# Antibody substitutions against a DUF1273 protein

The target is a DUF1273 domain-containing protein from Bacillota.

Target sequence: MDIFRVSFIGHRVVYEYRQVEEELDEVIELLHRKYGFIDFNVGRNGEFDELATQAVRRFRREWEEWCELTLVEPYPVANLDIIEKSYDSVIIPTDRKCHYKAAIGERNKWLAENCDMMVVYIKRDYGGAYKCYKYAQELGVPIMNIADNIKNNYEK

Starting antibody Fv, numbered sequentially along each chain: VH: QVQLQQPGAELVKPGASVKMSCKASGYTSRNRYITWVKQRPGQGLEWIGDIHPYFVLMNYNEKFKSKATLTVDTSSSTAYMQLRSLTSEDSAVYYCARGPSSSRYDGYALAYWGQGTSVTVSS VL: DIVLTQSPVSLAVSLGQRATISCRASESGKKGSKKYMYWYQQKPGQAPKLLIYRVSNLASGIPARFSGSGSRTDFTLTIHPVEADDVATYYCQQGMPASSTFGGGTKLEIK

Backbone model:
Amino acid sequence: MDIFRVSFIGHRVVYEYRQVEEELDEVIELLHRKYGFIDFNVGRNGEFDELATQAVRRFRREWEEWCELTLVEPYPVANLDIIEKSYDSVIIPTDRKCHYKAAIGERNKWLAENCDMMVVYIKRDYGGAYKCYKYAQELGVPIMNIADNIKNNYEK
Amino acid sequence: QVQLQQPGAELVKPGASVKMSCKASGYTSRNRYITWVKQRPGQGLEWIGDIHPYFVLMNYNEKFKSKATLTVDTSSSTAYMQLRSLTSEDSAVYYCARGPSSSRYDGYALAYWGQGTSVTVSS
Amino acid sequence: DIVLTQSPVSLAVSLGQRATISCRASESGKKGSKKYMYWYQQKPGQAPKLLIYRVSNLASGIPARFSGSGSRTDFTLTIHPVEADDVATYYCQQGMPASSTFGGGTKLEIK
């Protein structure tokens, strides 16, 4: 049986924290109800990534054996041996020669290429998360944009 | 409080179809599945299927895939079930139900139930 | 698909005594070993009412004399002490991804 994979991508700054948390919990529950066991790919590059990680951990407390949490880093990090204790696996998809700034872009491409669905938080038409979102669209990856369901009180 | 409103009764002829509604009122989250359950007179509960009213994702009991069609009107928070090719075996009460207001704790619990629609297929 | 087997089909219990209702789930081929069980009470002419969610948690407004326990394939609803208001049919329910099922029901009567 193939495992369903979900990648998270979103903006580094999130203003509607509570609403985003609620939508993430709803989407994760919805996906579990449809697809069962899910391997969740998360990053550590901003506020959406942290909220997504927290949402998967909340789901895991209720449904421990129904998901795995995979950290996808753009480059090697200090304390990796400590960090991997908090995840089921850690992947560094980039070459050691990759410049650190280009490495985030390459990690983001990997996220889009290595999932069955993306859950995104995209409110603007610029930035690395937006570029990844567009790339996923070009690949034909199904996408759920959390931002579509959130009242925007901060962006005018 | 969440309330699910269903029509009380439907009288139909064998071979016909019937479409029944389940309208949510009160505070509701758009991210809750609506579940449909069959109960024949004096019998137990049978899960028919469920539908997510916003993402329009459906799950069906295999037994009911050729009998039931679940749809939603996302603008009105109303779910529908259509039963086709009715026979006397389809005479039953049909409930809609949904989970608690917070899905982070349980997406399978059926905390709110409609009063049921009694379908009678005339012989 | 999961099959839920409830036992007994019916039972009669004296007021103040303990009623024990069992629900056994067939195994499925899905990943994840943890399965959740839900319990419902249904009185004649009424919709079912949620009693217990996720094996052992009381639903809102349900008296503490109801309790749930079990794991994997064997689950139990216990009512102690039984009161007259507990005359009803009890159903177990188990959910799996893309699927759900109910047990056949257990009628509880007062001796």
């Amino acid at each position: 049986m193939d495992i369903f994979r979900v990648s998270f991508i979103g903006h580094r700054v999130v203003y509607e924290y509570r609403q985003v948390e609620e939508e993430l919990d709803e989407v994760i529950e919805l996906l579990h109800r449809k697809y069962g066991f899910i391997d969740f790919n998360v990053g550590r590059n901003g506020e959406f990534d942290e909220l997504a990680t927290q949402a998967v951990r909340r789901f895991r407390r209720e449904w421990e054996e129904w998901c795995e949490l995979t950290l996808v880093e753009p480059y090697p990090v200090a304390n990796l041996d400590i960090i991997e204790k908090s995840y089921d696996s850690v992947i560094i998809p980039t070459d050691r020669k990759c410049h650190y700034k280009a490495a985030i872009g390459e990690r983001n491409k990997w996220l889009a290429e290595n999932c069955d669905m993306m859950v995104v938080y995209i409110k603007r038409d610029y930035g690395g998360a937006y570029k990844c979102y567009k790339y996923a669209q070009e690949l034909g990856v199904p996408i759920m944009n959390i931002a579509d369901n959130i009242k925007n009180n901060y962006e005018k | 409080q969440v309330q699910l409103q269903q029509p009380g009764a439907e009288l139909v002829k064998p071979g016909a179809s019937v479409k029944m509604s389940c309208k949510a009122s009160g505070y509701t989250s758009r991210n809750r599945y609506i579940t449909w359950v069959k109960q024949r007179p004096g019998q137990g509960l049978e899960w028919i299927g469920d539908i997510h009213p916003y993402f329009v994702l459906m799950n069906y009991n295999e037994k009911f895939k050729s009998k039931a069609t679940l749809t939603v009107d996302t603008s009105s928070s109303t779910a529908y079930m259509q039963l086709r090719s009715l026979t006397s075996e389809d005479s039953a009460v049909y409930y809609c139900a949904r989970g608690p207001s917070s899905s982070r704790y349980d997406g399978y619990a059926l905390a709110y139930w409609g009063q049921g629609t009694s379908v009678t297929v005339s012989s | 698909d999961i099959v839920l087997t409830q036992s007994p089909v019916s039972l009669a219990v004296s007021l103040g005594q303990r009623a024990t209702i069992s629900c056994r789930a067939s195994e499925s081929g899905k990943k994840g070993s943890k399965k959740y069980m839900y319990w419902y009470q249904q009185k004649p002419g009424q919709a079912p009412k949620l009693l217990i969610y996720r094996v052992s948690n009381l639903a809102s407004g349900i008296p503490a004399r109801f309790s749930g326990s079990g794991s994997r394939t064997d689950f139990t609803l216990t009512i102690h002490p039984v009161e007259a208001d507990d005359v009803a049919t009890y159903y177990c329910q188990q959910g799996m991804p893309a699927s759900s099922t109910f047990g056949g029901g257990t009628k509880l009567e007062i001796k």

All structures and binding changes here are computational predictions, not experimental observations.

## 1. Heavy Arg30

Problem: True or false: the variant with tyrosine in place of heavy Arg30 would outperform the starting design.

Solution: False, it is predicted to underperform. In CDR-H1, Arg30 forms a salt bridge with the target's Glu23, packs against its Asn149 and hydrogen-bonds to that residue's backbone. Losing a positive charge beside an acidic helix is a plausible cost, but the variant's placement is too uncertain to say what tyrosine does. The starting design remains the current lead.

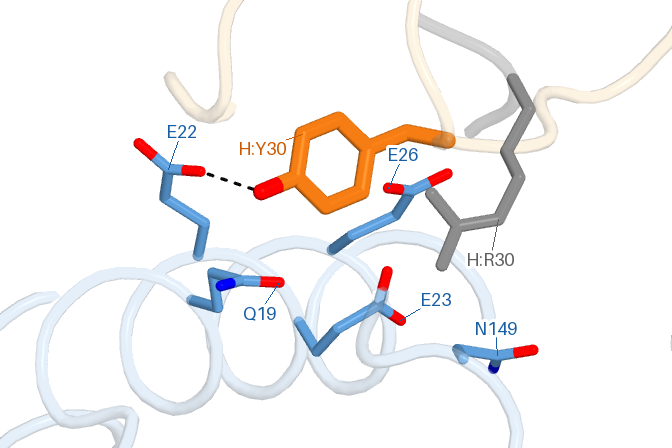
Tyrosine (orange) in place of heavy Arg30 (gray), with target residues Glu22, Glu23, Glu26 and Asn149 among those in blue. Dashes in these pictures mark polar contacts in a single prediction; only those that persist from model to model count as bonds in the text.

## 2. Light Tyr38

Problem: Which direction does binding move with aspartate in place of light Tyr38?

Solution: Nowhere; predicted binding stays about flat. This CDR-L1 tyrosine only grazes the target's Trp63, and aspartate makes no lasting contact. The ring apparently contributes little, and the current lead stands.

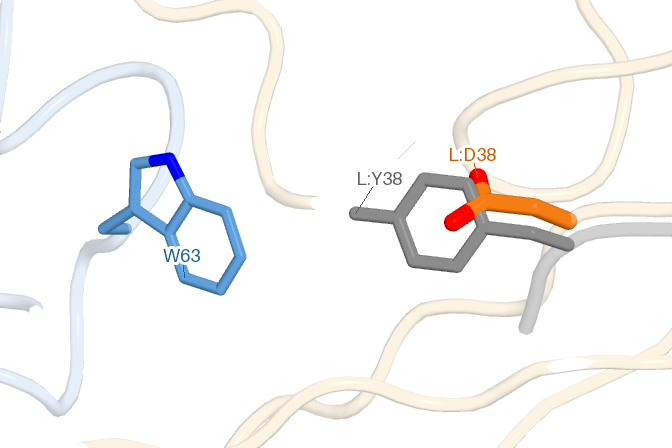
Aspartate in place of light Tyr38, with the target's Trp63.

## 3. Heavy Tyr33

Problem: Does glutamine in place of heavy Tyr33 weaken binding?

Solution: No, it is predicted to strengthen it. The CDR-H1 tyrosine rests against the target's Leu30 and Arg33. Glutamine gives up Leu30 but stays against Arg33 and adds a hydrogen bond to it. A flexible amide may suit this charged neighbor better than a bulky ring.

Other contacts shift too. Light Lys31 gains packing with the target's Glu65, while heavy Asn31 leaves its Glu26, heavy Tyr108 leaves its Trp63, and light Lys34 loses a backbone hydrogen bond to its Trp66. The new bond may therefore be only part of the explanation. This variant becomes the current lead.

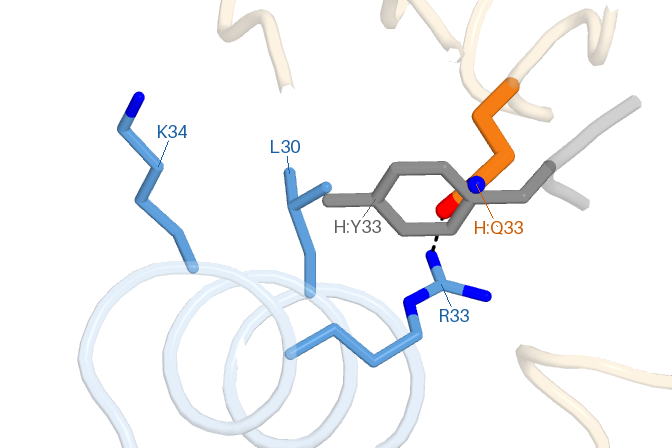
Glutamine in place of heavy Tyr33, with the target's Leu30, Arg33 and Lys34.

## 4. Light Gly95

Problem: True or false: alanine in place of light Gly95 would bind the target better than the current lead.

Solution: False, the two are predicted to roughly tie. Neither residue at this CDR-L3 position stays in touch with the target, so the extra methyl group seems to fit without helping. Glycine stays.

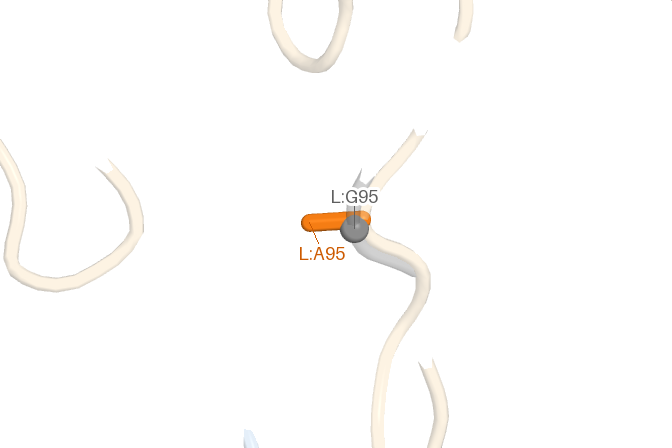
Alanine in place of light Gly95, with no target residue close enough to draw.

## 5. Heavy Phe55

Problem: Which way does binding move with isoleucine in place of heavy Phe55?

Solution: Downward, by prediction. From CDR-H2, phenylalanine covers a hydrophobic patch made of the target's Val27, Leu30 and Met144. Isoleucine keeps Leu30 and Met144 but misses Val27. Heavy Leu57 also loses the target's Met144, and light Lys31 its Glu65.

Both side chains are hydrophobic, so shape is the likely difference: a short, branched chain cannot reach as far as an aromatic ring. The substitution is dropped.

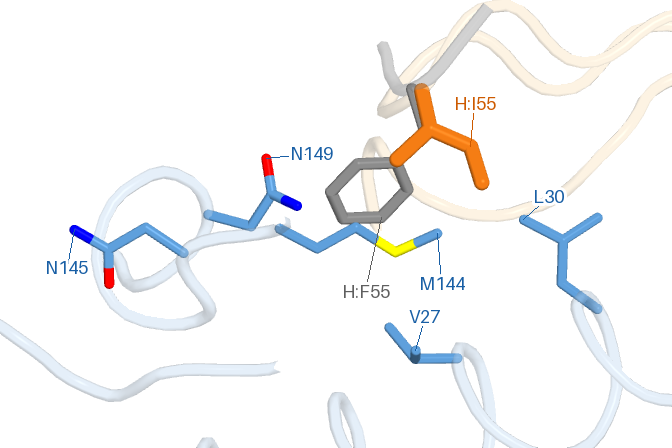
Isoleucine in place of heavy Phe55, with the target's Val27, Leu30 and Met144.

## 6. Light Arg54

Problem: Does tyrosine in place of light Arg54 weaken binding?

Solution: Yes, it is expected to. In the current lead, this CDR-L2 arginine only brushes the target's Glu62. Tyrosine finds no steady partner, though light Pro97 picks up packing against the target's His32.

So faint a contact hardly explains the loss. However, Arg54 forms a salt bridge with Glu62 in the starting design, which suggests that its charge is useful here. Arginine stays.

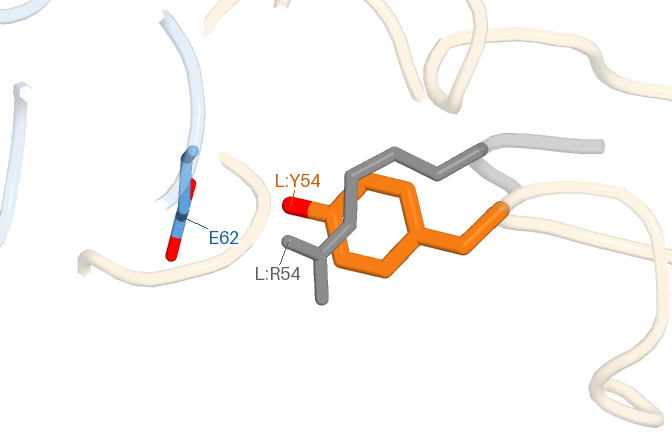
Tyrosine in place of light Arg54, with the target's Glu62.

## 7. Heavy Tyr54

Problem: True or false: the variant with methionine in place of heavy Tyr54 would outperform the current lead.

Solution: False, their computed binding is about equal. This CDR-H2 tyrosine lies against the target's Asp148 and Asn149, and methionine holds only Asn149. Meanwhile, heavy Arg30 regains its salt bridge with the target's Glu23, and light Lys31 slips off its Glu65. Either these changes balance or the Asp148 contact matters little. The current lead is unchanged.

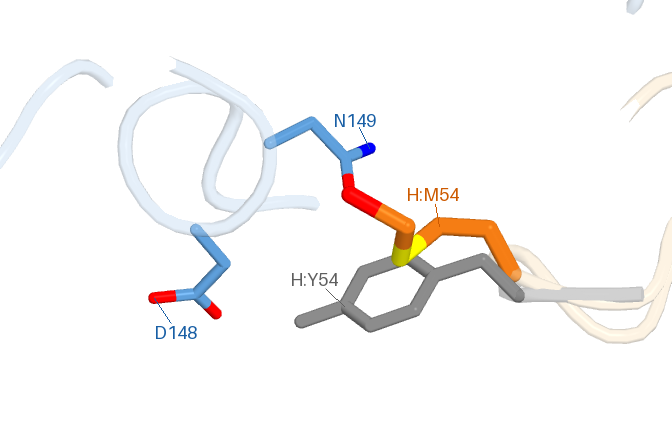
Methionine in place of heavy Tyr54, with the target's Asp148 and Asn149.

## 8. Light Pro97

Problem: In which direction does serine in place of light Pro97 move binding?

Solution: Predicted binding moves downward. The CDR-L3 proline nestles against the target's Gly36 and Trp66, whereas serine merely skims its Arg33. Next door, light Ala98 loses its backbone-to-backbone hydrogen bond with Arg33, although heavy Leu57 gains contact with the target's Lys34.

Proline offers a nonpolar ring and restricts the backbone, so it probably both supplies packing and holds the loop in a bonding position. It is retained.

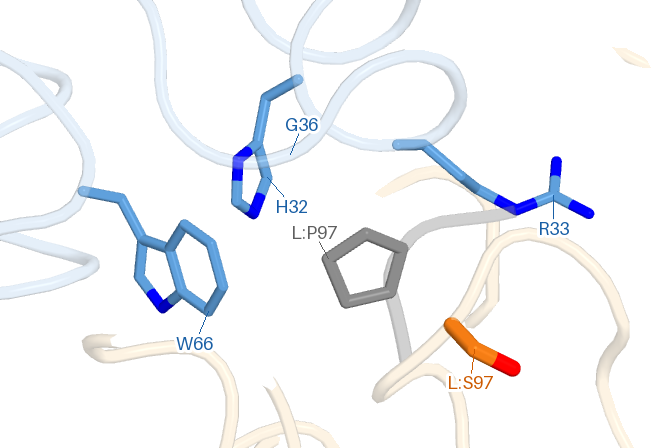
Serine in place of light Pro97, with the target's His32, Arg33, Gly36 and Trp66.

## 9. Heavy Tyr108

Problem: Does lysine in place of heavy Tyr108 weaken binding?

Solution: Yes, the predicted drop is large. This CDR-H3 tyrosine packs against the target's Arg33, and aromatic rings are good partners for arginine's flat, charged end. Lysine would remove the ring and could bring like charges together. That remains an inference, because the variant has no reliably modelled position on the target. Tyrosine stays.

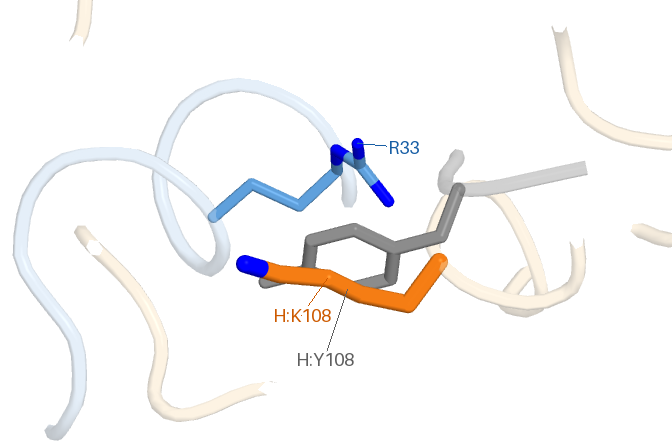
Lysine in place of heavy Tyr108, with the target's Arg33.

## 10. Heavy Tyr54

Problem: True or false: histidine in place of heavy Tyr54 would improve on the current lead's binding.

Solution: False, the prediction is a near tie. Histidine loses tyrosine's contact with the target's Asp148, but packs on Asn149 and hydrogen-bonds to it. Heavy Leu57 also gains packing with the target's Lys34.

Tyrosine, methionine and histidine all reach Asn149 and fare alike, suggesting that this position accepts varied chemistry. A new hydrogen bond need not bring a gain, since polar groups give up bonds with water to form it. The current lead keeps tyrosine.

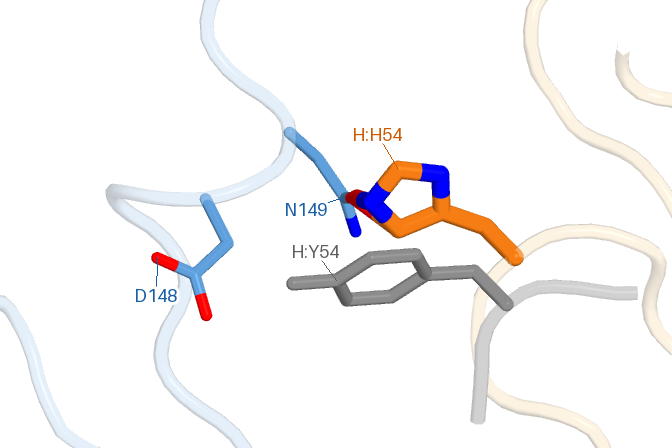
Histidine in place of heavy Tyr54, with the target's Asp148 and Asn149.

## 11. Heavy Arg104

Problem: Where does binding go with histidine in place of heavy Arg104?

Solution: Nowhere much, according to the prediction. The CDR-H3 arginine makes only glancing contact with the target's Asp25 and Glu29, and histidine makes none that persists. Despite the acidic neighbors, this charge appears dispensable. The substitution is not kept.

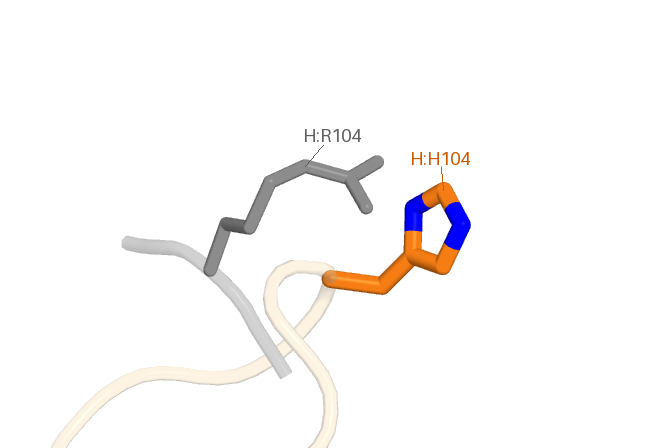
Histidine in place of heavy Arg104, with the old binder overlaid on the new pose and no target residue close enough to draw.

## 12. Heavy Phe55

Problem: Does tyrosine in place of heavy Phe55 weaken binding?

Solution: No, it greatly strengthens predicted binding. Tyrosine keeps phenylalanine's packing against the target's Val27, Leu30 and Met144, extends it to Glu23 and Asn149, and hydrogen-bonds to Glu23. Elsewhere, heavy Tyr108 recovers its contact with the target's Trp63.

The site is a hydrophobic patch with a polar rim. Isoleucine covers less of it than phenylalanine, while tyrosine seems to satisfy both parts, with a ring for the patch and a hydroxyl for the rim. This variant, which also carries heavy Gln33, becomes the current lead.

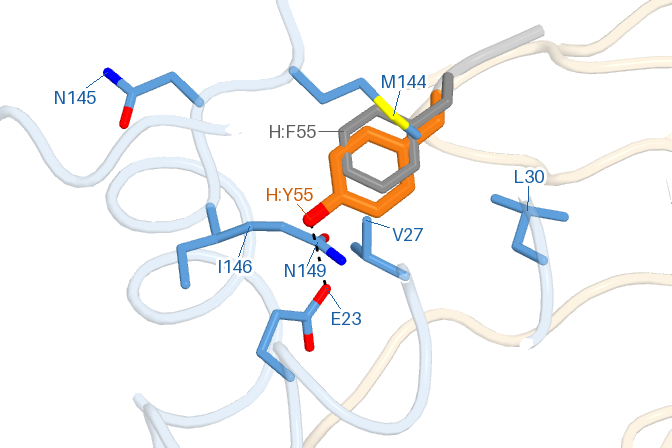
Tyrosine in place of heavy Phe55, with the target's Glu23, Val27, Leu30, Met144 and Asn149.

## 13. Light Gly32

Problem: True or false: the variant with asparagine in place of light Gly32 would outperform the current lead.

Solution: False, they are expected to bind about equally. Both residues at this CDR-L1 position only graze the target's Glu65 and Trp66. The amide finds no bonding partner there, and the current lead stands.

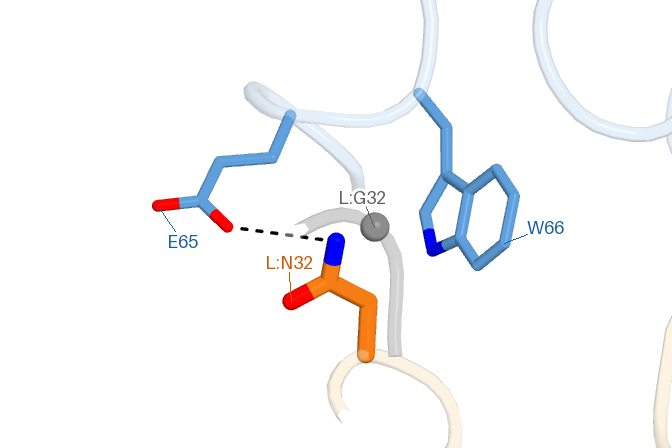
Asparagine in place of light Gly32, with the target's Glu65 and Trp66 and the old binder overlaid on the new pose.

## 14. Light Ser99

Problem: Which direction does binding move with threonine in place of light Ser99?

Solution: Neither; computed binding stays roughly level. This conservative CDR-L3 substitution adds a methyl group where neither side chain consistently meets the target. Serine stays.

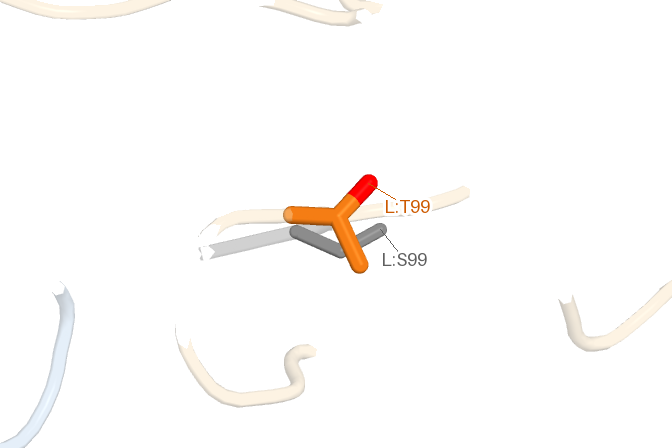
Threonine in place of light Ser99, with no target residue close enough to draw.

## 15. Light Gly95

Problem: Now that the current lead carries heavy Tyr55, does alanine in place of light Gly95 weaken binding?

Solution: No, predicted binding looks unaffected. Glycine has no steady contact, and alanine just brushes the target's Arg33. Light Tyr36 gains a hydrogen bond to the target's His32, light Arg54 packs on its Trp63, and light Met96 forms a backbone hydrogen bond to its Arg33. Heavy Gln33 and Gly107, however, lose their hydrogen bonds to Arg33. The exchanges may cancel, and alanine is again set aside.

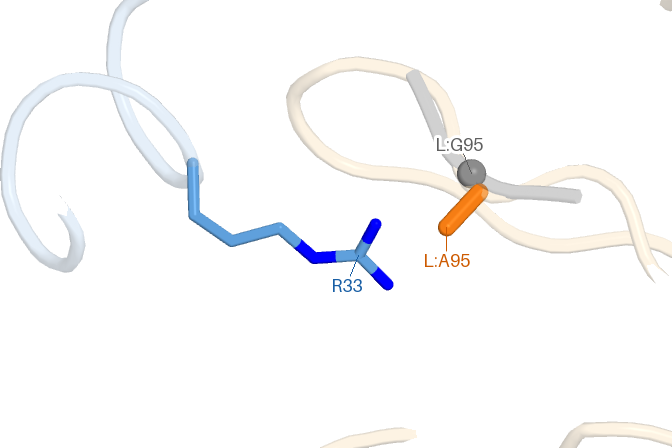
Alanine in place of light Gly95, with the target's Arg33.

## What this target wants

The best design carries glutamine in place of heavy Tyr33 and tyrosine in place of heavy Phe55. It is predicted to bind far better than the starting design, with moderate confidence in the modelled interface.

Final sequence: VH: QVQLQQPGAELVKPGASVKMSCKASGYTSRNRQITWVKQRPGQGLEWIGDIHPYYVLMNYNEKFKSKATLTVDTSSSTAYMQLRSLTSEDSAVYYCARGPSSSRYDGYALAYWGQGTSVTVSS VL: DIVLTQSPVSLAVSLGQRATISCRASESGKKGSKKYMYWYQQKPGQAPKLLIYRVSNLASGIPARFSGSGSRTDFTLTIHPVEADDVATYYCQQGMPASSTFGGGTKLEIK

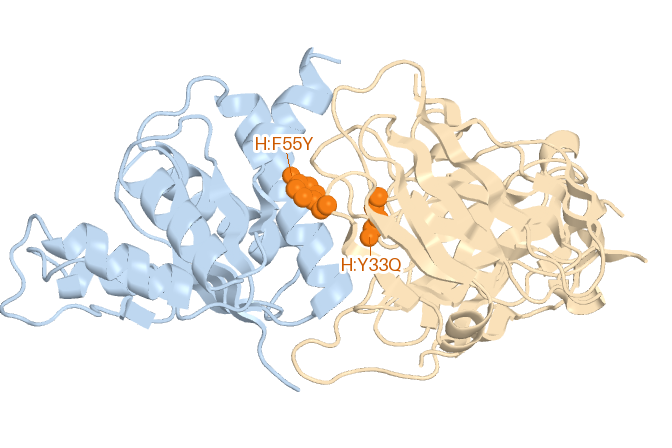
The final complex, with the target in pale blue, the binder in pale orange and the substituted side chains as orange spheres.

The predictions favor an aromatic ring with a hydroxyl at heavy position 55, covering the target's Val27, Leu30 and Met144 and bonding to its Glu23. Around the target's Arg33, they favor an amide at heavy 33 and an aromatic ring at heavy 108. Heavy Asp50 adds a salt bridge there, though it is never varied.

They also favor positive charges at heavy 30, facing the target's Glu23 and Glu26, and at light 54, facing its Glu62. Proline suits light 97, against the target's Gly36 and Trp66.

Heavy positions 54 and 104 and light positions 32, 38, 95 and 99 tolerate the substitutions tried, with no clear predicted gain. The changes to avoid, on these predictions, are tyrosine in place of heavy Arg30 or light Arg54, isoleucine at heavy 55, serine in place of light Pro97 and, above all, lysine in place of heavy Tyr108.